The target is a bacterial acyl-CoA thioesterase: MTTPAMAESHTFRHAVPIQIRFNDIDMMGHINNAKIQEYFDIGRVHYFMNLFGELFDGELALVIASNKTDFFYPVLFAHSVEVRTTIYHFGNKSLKMLQQICLVGDGSVVSSCDSVLVCFRKDTKETASIPAEWKETVEKFEGR

The starting binder is a nanobody: EVQLVESGGGLVQAGGSLRLSCVASGIDIERNSMAWYRQPPGNERDWVATIMIRITFYADSVKGRFTVSRDNAKNTLYLQMNSLEPEDTATYYCWDSVNKIWGQGTLVTVSS

Predicted starting complex, target first:
Amino acid sequence: MTTPAMAESHTFRHAVPIQIRFNDIDMMGHINNAKIQEYFDIGRVHYFMNLFGELFDGELALVIASNKTDFFYPVLFAHSVEVRTTIYHFGNKSLKMLQQICLVGDGSVVSSCDSVLVCFRKDTKETASIPAEWKETVEKFEGR
Amino acid sequence: EVQLVESGGGLVQAGGSLRLSCVASGIDIERNSMAWYRQPPGNERDWVATIMIRITFYADSVKGRFTVSRDNAKNTLYLQMNSLEPEDTATYYCWDSVNKIWGQGTLVTVSS
């Protein structure tokens, strides 16, 4: 149960700045957990856009099969945050993605999300093998 | 040994232009998400622009006036600032999201 140790063992080359909106905060001045999940989704989408340019324009798509989100510290309106994203494992039909929301100033991790994504064919809704080209592109980007 | 060093700041009249540089050493920034932040006098650091491989983002206050770019051969990040306004007066900082490091900053003063 040591999320910080796992998070510290991964290098993140991708980070998306999040512009916190007034509507994102609750009456206590904290970003609500549903918005935190939305920030992770923004980072996830931009990770694929950054690597591939066009997202899901072919026959295949990725969908989230499961995730585990940890909330370590509240995020306030005055904070500057970014969502960092990396894919750290490829299976045959799935991949594992680790994301963090970090304060820009000191790099503190305020939340993390560990996800399993599964590859599907859009037309048949059947699971499909992750294309070797996708794996190669990610590995080249991550320097693995 | 890892450093980010900004340069190119100075005094400029409103409406003018400046180009800031951020030279990275000890790291290769080619694939990293890199950003510019600025700290106006007496205020906190505000996000200005971010550059990735295929995507750039800009704060609303600078869209259309500032351009972030990168020269991978020189391992250098740039910020071209056009149509400068007094409100752009700030110390500008380079940020490397991968290594979580700041440069030392370069002061930009825009006079009316």

The site spans target residues R13 to P17, a helical stretch from H46 to F52, helical F141, and a patch including E82, R84 and V104. The nanobody's CDR1 pairs its backbone with target R13, CDR2 gathers around target N50, and CDR3 hydrogen-bonds to target E82. Framework residues cover target P17 and V104. Numbering runs sequentially along each chain and follows no antibody scheme.

All structures and binding effects here are model predictions, so experiments might show something different.

## Mutant 1: R31K

Grafting R31K onto the starting design leaves its predicted grip unchanged. In CDR1, arginine rests against target F141. Lysine does too, adding a hydrogen bond to the backbone of target K140 without evident benefit. R31 stays.

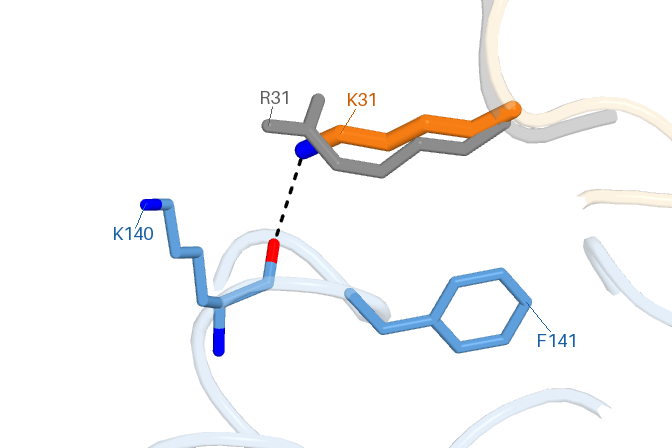
R31K beside target K140 and F141, with the old side chain gray, the new one orange and target residues blue. The close-ups each come from a single predicted structure, whose polar contacts are dashed; the text follows the consensus of the predictions, so the two can differ.

## Mutant 2: I53Y and W95I

Versus the starting design, I53Y with W95I is predicted to bind far worse. Originally, I53 in CDR2 meets target N50 and F141, while W95 in CDR3 hydrogen-bonds to target E82 and covers V104. The mutant cannot be placed reliably, so its contacts are unknown. Tyrosine may crowd its site, and isoleucine lacks tryptophan's side-chain donor; either could be responsible.

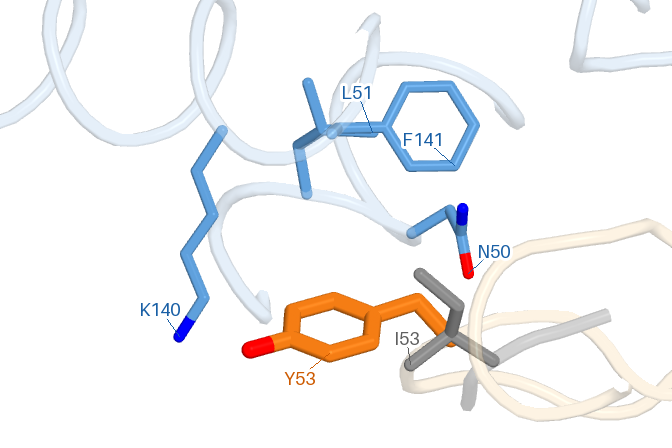
I53Y with target N50, L51, K140 and F141.

## Mutant 3: N32F

With N32F, modelled binding worsens. This CDR1 asparagine hydrogen-bonds to target R13, whereas phenylalanine only lies against it. Neighbouring binder S33 also loses a hydrogen bond to the R13 backbone and its contact with target H14. Nonpolar contact seems a poor substitute for this polar network.

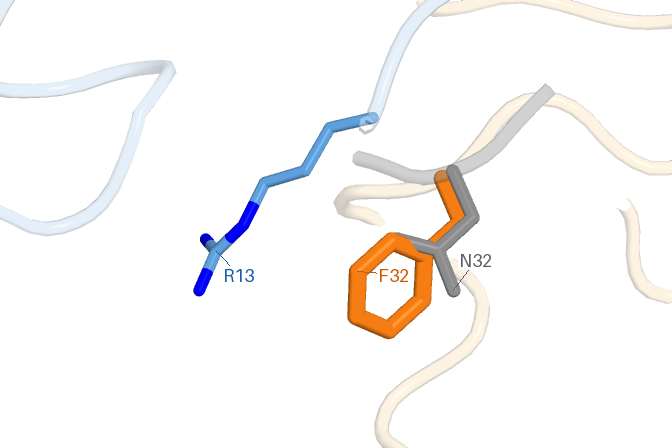
N32F beside target R13.

## Mutant 4: N32M

All told, the N32M mutant is expected to bind more weakly. Methionine also trades the hydrogen bond to target R13 for simple contact, and binder S33 loses the same bond as before. Since a flexible chain and a rigid ring both fall short, lost polarity is the likely cause. N32 stays.

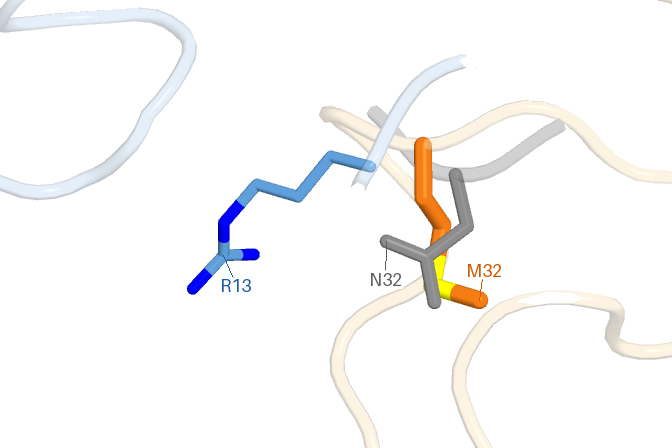
N32M beside target R13.

## Mutant 5: R31D

Introducing R31D makes no real difference to the computed grip. Aspartate touches target F141 as arginine does, and small packing gains appear elsewhere. Tolerance of a charge reversal suggests that charge matters little here. The swap is not kept.

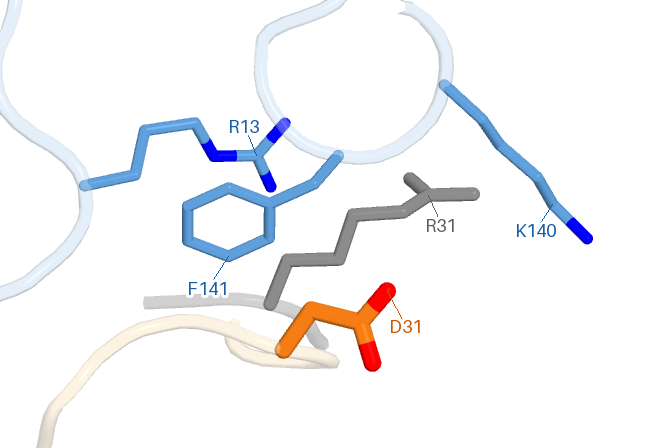
R31D with target R13, K140 and F141.

## Mutant 6: I55L

Versus the starting design, I55L is predicted to bind better. In CDR2, isoleucine contacts target M49 and N50; leucine keeps both and also reaches H46. The two are isomers, so moving the branch farther from the backbone probably improves the fit along the helix. This becomes the best design so far.

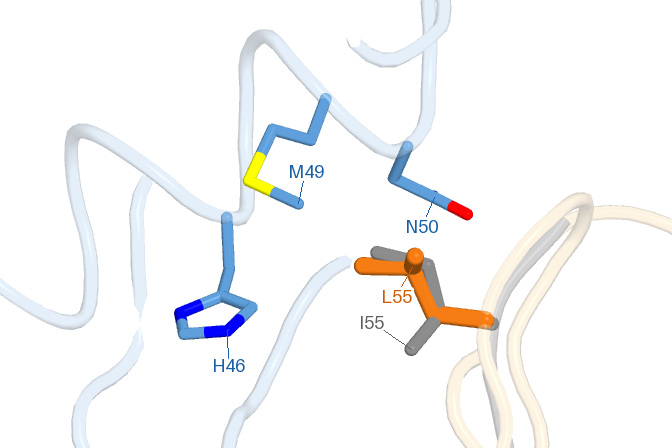
I55L with target H46, M49 and N50.

## Mutant 7: R31N and F57L

With R31N and F57L together, modelled binding holds. In the best design so far, R31 hydrogen-bonds to the backbone at target K140 and F141; asparagine retains only packing against F141. In CDR2, leucine keeps phenylalanine's contact with target H46 but exchanges V16 for P17. The swaps may each be neutral or may cancel, and neither is kept.

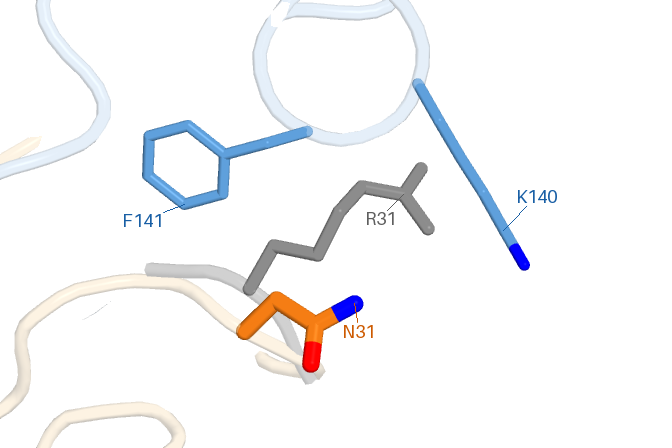
R31N beside target K140 and F141.

## Mutant 8: S33N and I53V

Overall, the mutant carrying S33N and I53V is expected to bind far more weakly. Asparagine still meets target H14 and A15, but serine's backbone pairing with R13 disappears, and binder R31 lets go of target K140 and F141. Valine preserves isoleucine's contacts. The larger residue at 33 may displace CDR1, though this pair alone cannot establish that.

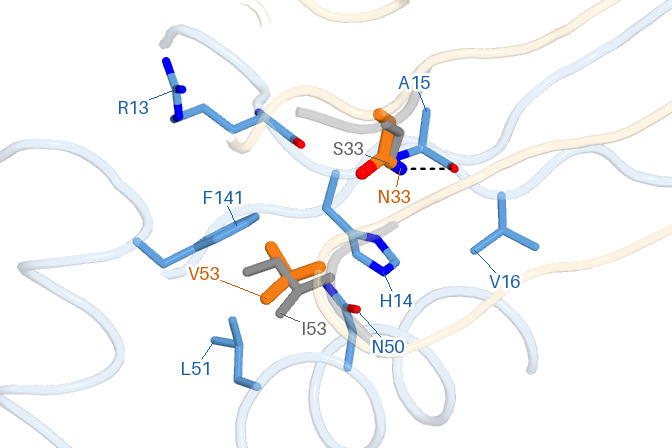
S33N and I53V with target R13, H14, A15, N50 and F141.

## Mutant 9: R31H and R54L

Grafting R31H and R54L onto the best design so far greatly loosens its predicted grip. Histidine touches target F141 without arginine's hydrogen bonds. In CDR2, R54 lies along target N50, L51 and F52 and bonds to the backbone of the first two. Leucine meets only N50, keeping just the bond from its own backbone. Losing R54's reach and donors is a plausible cause, but it is not isolated.

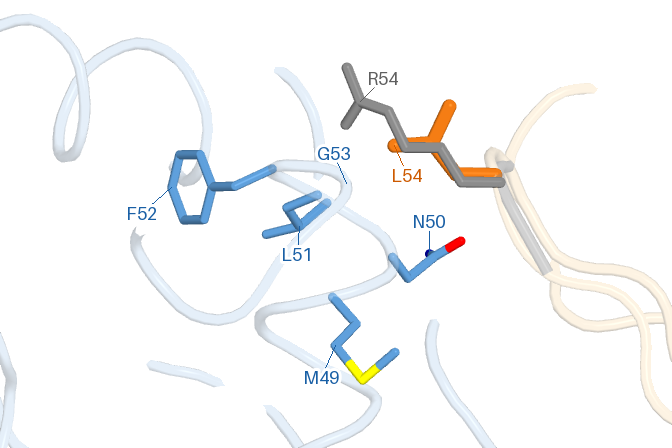
R54L with target N50, L51 and F52.

## Mutant 10: I53V

Versus the best design so far, I53V alone is computed to bind about equally well. Valine preserves the backbone hydrogen bond to target N50 and the contact with F141. This points to S33N as the damaging swap in mutant 8. I53 stays.

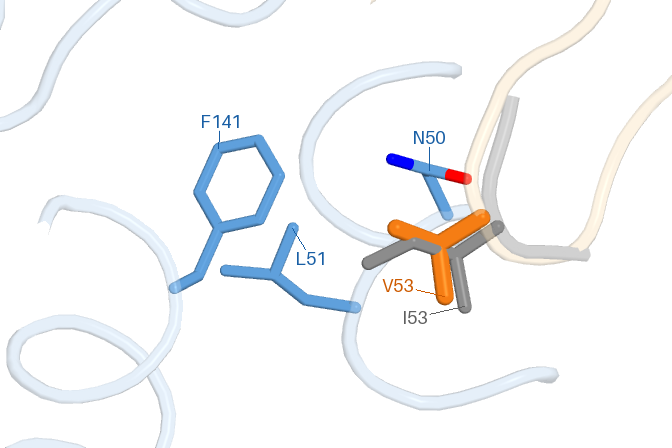
I53V with target N50, L51 and F141.

## Mutant 11: I53P and L55V

With I53P and L55V, predicted binding worsens sharply. Proline still touches target F141, but it has no amide hydrogen, and the backbone bond to N50 vanishes. Valine, shorter than leucine, loses target H46 and M49. Binder M52 also leaves target V16 and N50, suggesting that either or both swaps unsettle CDR2.

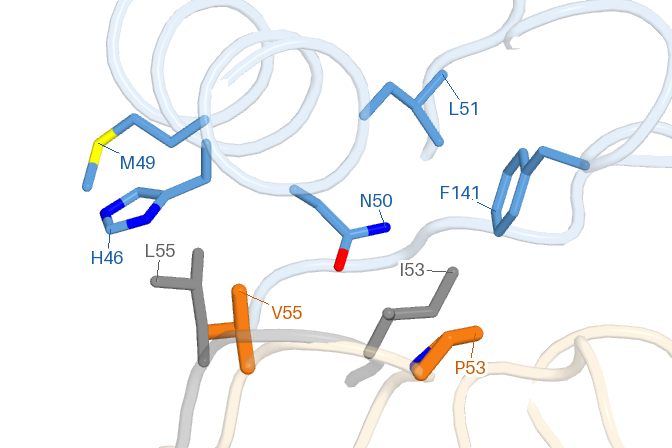
L55V and I53P with target H46, M49, N50 and F141.

## Mutant 12: S97H

All told, the S97H mutant is modelled to bind far more weakly. This CDR3 serine hydrogen-bonds to target E82 and, through its backbone, to R84. Histidine keeps a bond to E82 and presses against it and target A15, but loses R84. The ring is probably too bulky for this spot.

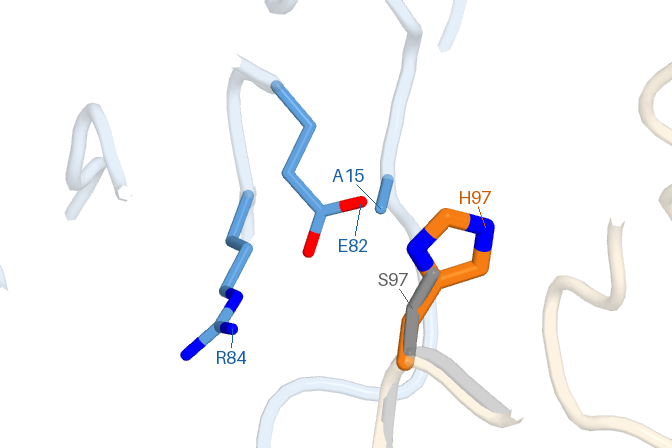
S97H with target A15, E82 and R84.

## Mutant 13: E30D and F57L

Adding E30D and F57L improves the predicted grip. Neither acid at CDR1 position 30 touches the target consistently, and leucine at 57 keeps target H46 while giving up V16. The contacts do not explain the gain. F57L brings no net change alongside R31N, but neither swap is tested alone, so the credit belongs to the pair. Both carry forward.

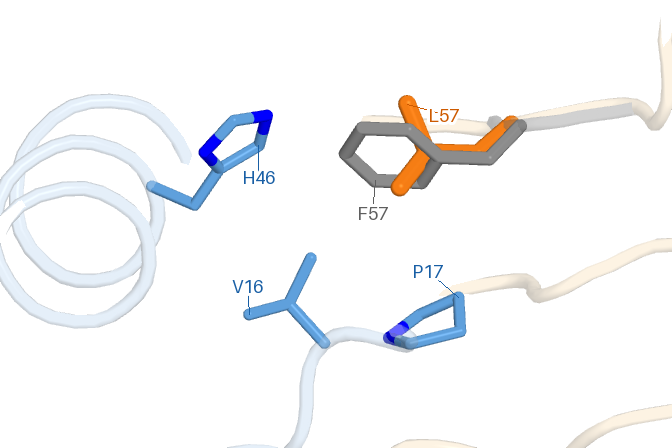
F57L with target V16, P17 and H46.

## Mutant 14: V98A

Against the best design so far, V98A is expected to bind better. In CDR3, valine leans on target R13, whereas alanine only grazes F12 and R13. Trimming the side chain may relieve crowding near R13, although the contacts alone do not show why less is better. The swap is kept.

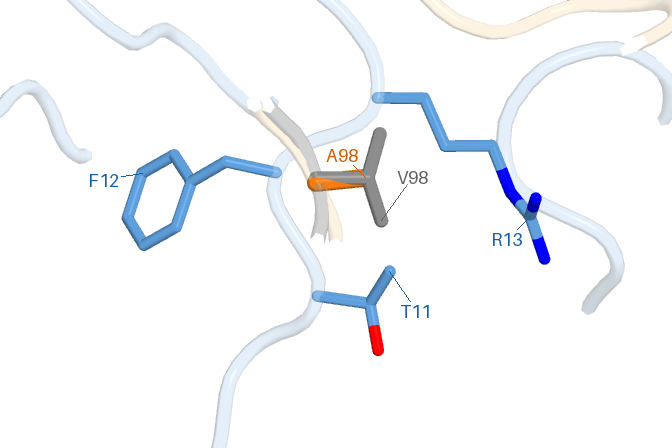
V98A with target T11, F12 and R13.

## Mutant 15: I53R

With I53R, computed binding falls steeply. Arginine retains both the backbone bond to target N50 and the contact with F141, so no lost contact accounts for the drop. Placing a long, charged side chain against a hydrophobic surface may be costly.

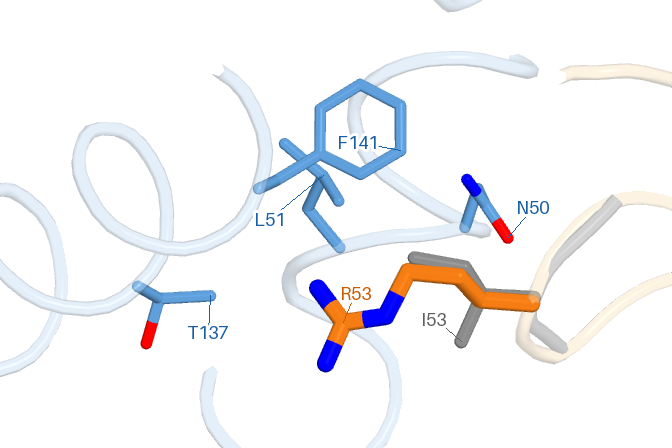
I53R with target N50, L51, T137 and F141.

## Mutant 16: R54F and L57T

Taken together, R54F and L57T give far weaker predicted binding. Phenylalanine lies against target N50, L51 and G53, but loses F52 and arginine's side-chain bonds to the target backbone. Threonine scarcely reaches target H46, where leucine sits. Either loss could matter, although the first echoes mutant 9.

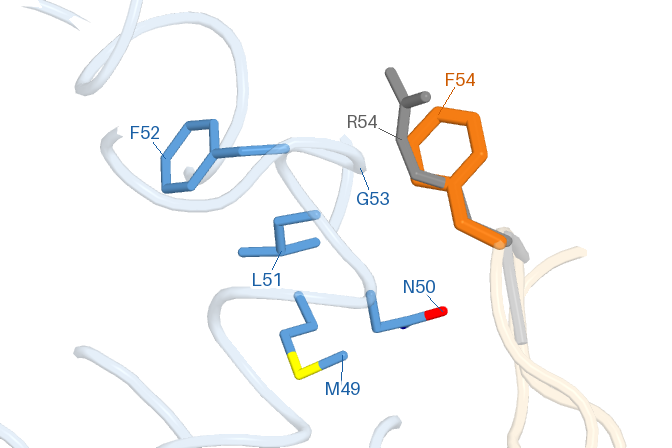
R54F with target N50, L51, F52 and G53.

## Mutant 17: I53L

Grafting I53L onto the best design so far leaves its modelled grip about the same. Leucine keeps isoleucine's contacts with target N50 and F141. Binder L55 gains a backbone bond to target N50, while it and binder L57 lose target H46, perhaps an even trade. I53 stays.

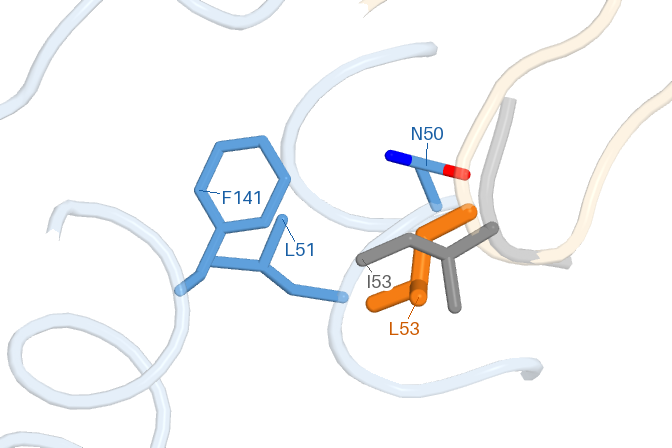
I53L with target N50, L51 and F141.

## What the target wants

The best design overall carries E30D, I55L, F57L and V98A, and is predicted to bind far better than the start: EVQLVESGGGLVQAGGSLRLSCVASGIDIDRNSMAWYRQPPGNERDWVATIMIRLTLYADSVKGRFTVSRDNAKNTLYLQMNSLEPEDTATYYCWDSANKIWGQGTLVTVSS

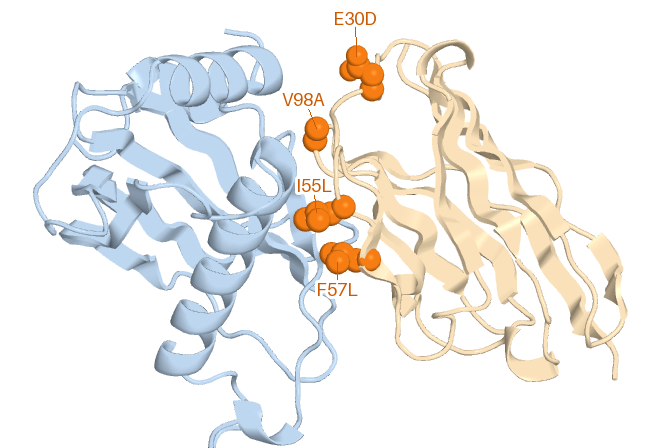
The final complex, with the target pale blue, the binder pale orange and side chains that differ from the start as orange spheres.

The final interface is modelled with confidence, and the predictions favor keeping its polar anchors. These are binder N32 and a small S33 against target R13 to A15, binder R54 against the backbone of target N50 and L51, and binder W95 and a small S97 at target E82. The evidence for R54 and W95 comes only from paired swaps.

Around those anchors, they favor modest aliphatic side chains: isoleucine, valine or leucine at binder 53 against target F141, leucine at 55 along the target helix, and alanine at 98. Leucine at 57 is favored together with aspartate at 30, while position 31 accepts either charge.

The predictions argue against hydrophobic replacements at binder 32, added bulk at 33 or 97, and arginine at 53. Tyrosine or proline at 53, nonpolar residues at 54, valine at 55 and threonine at 57 are also suspect, though each appears only within an unfavorable pair.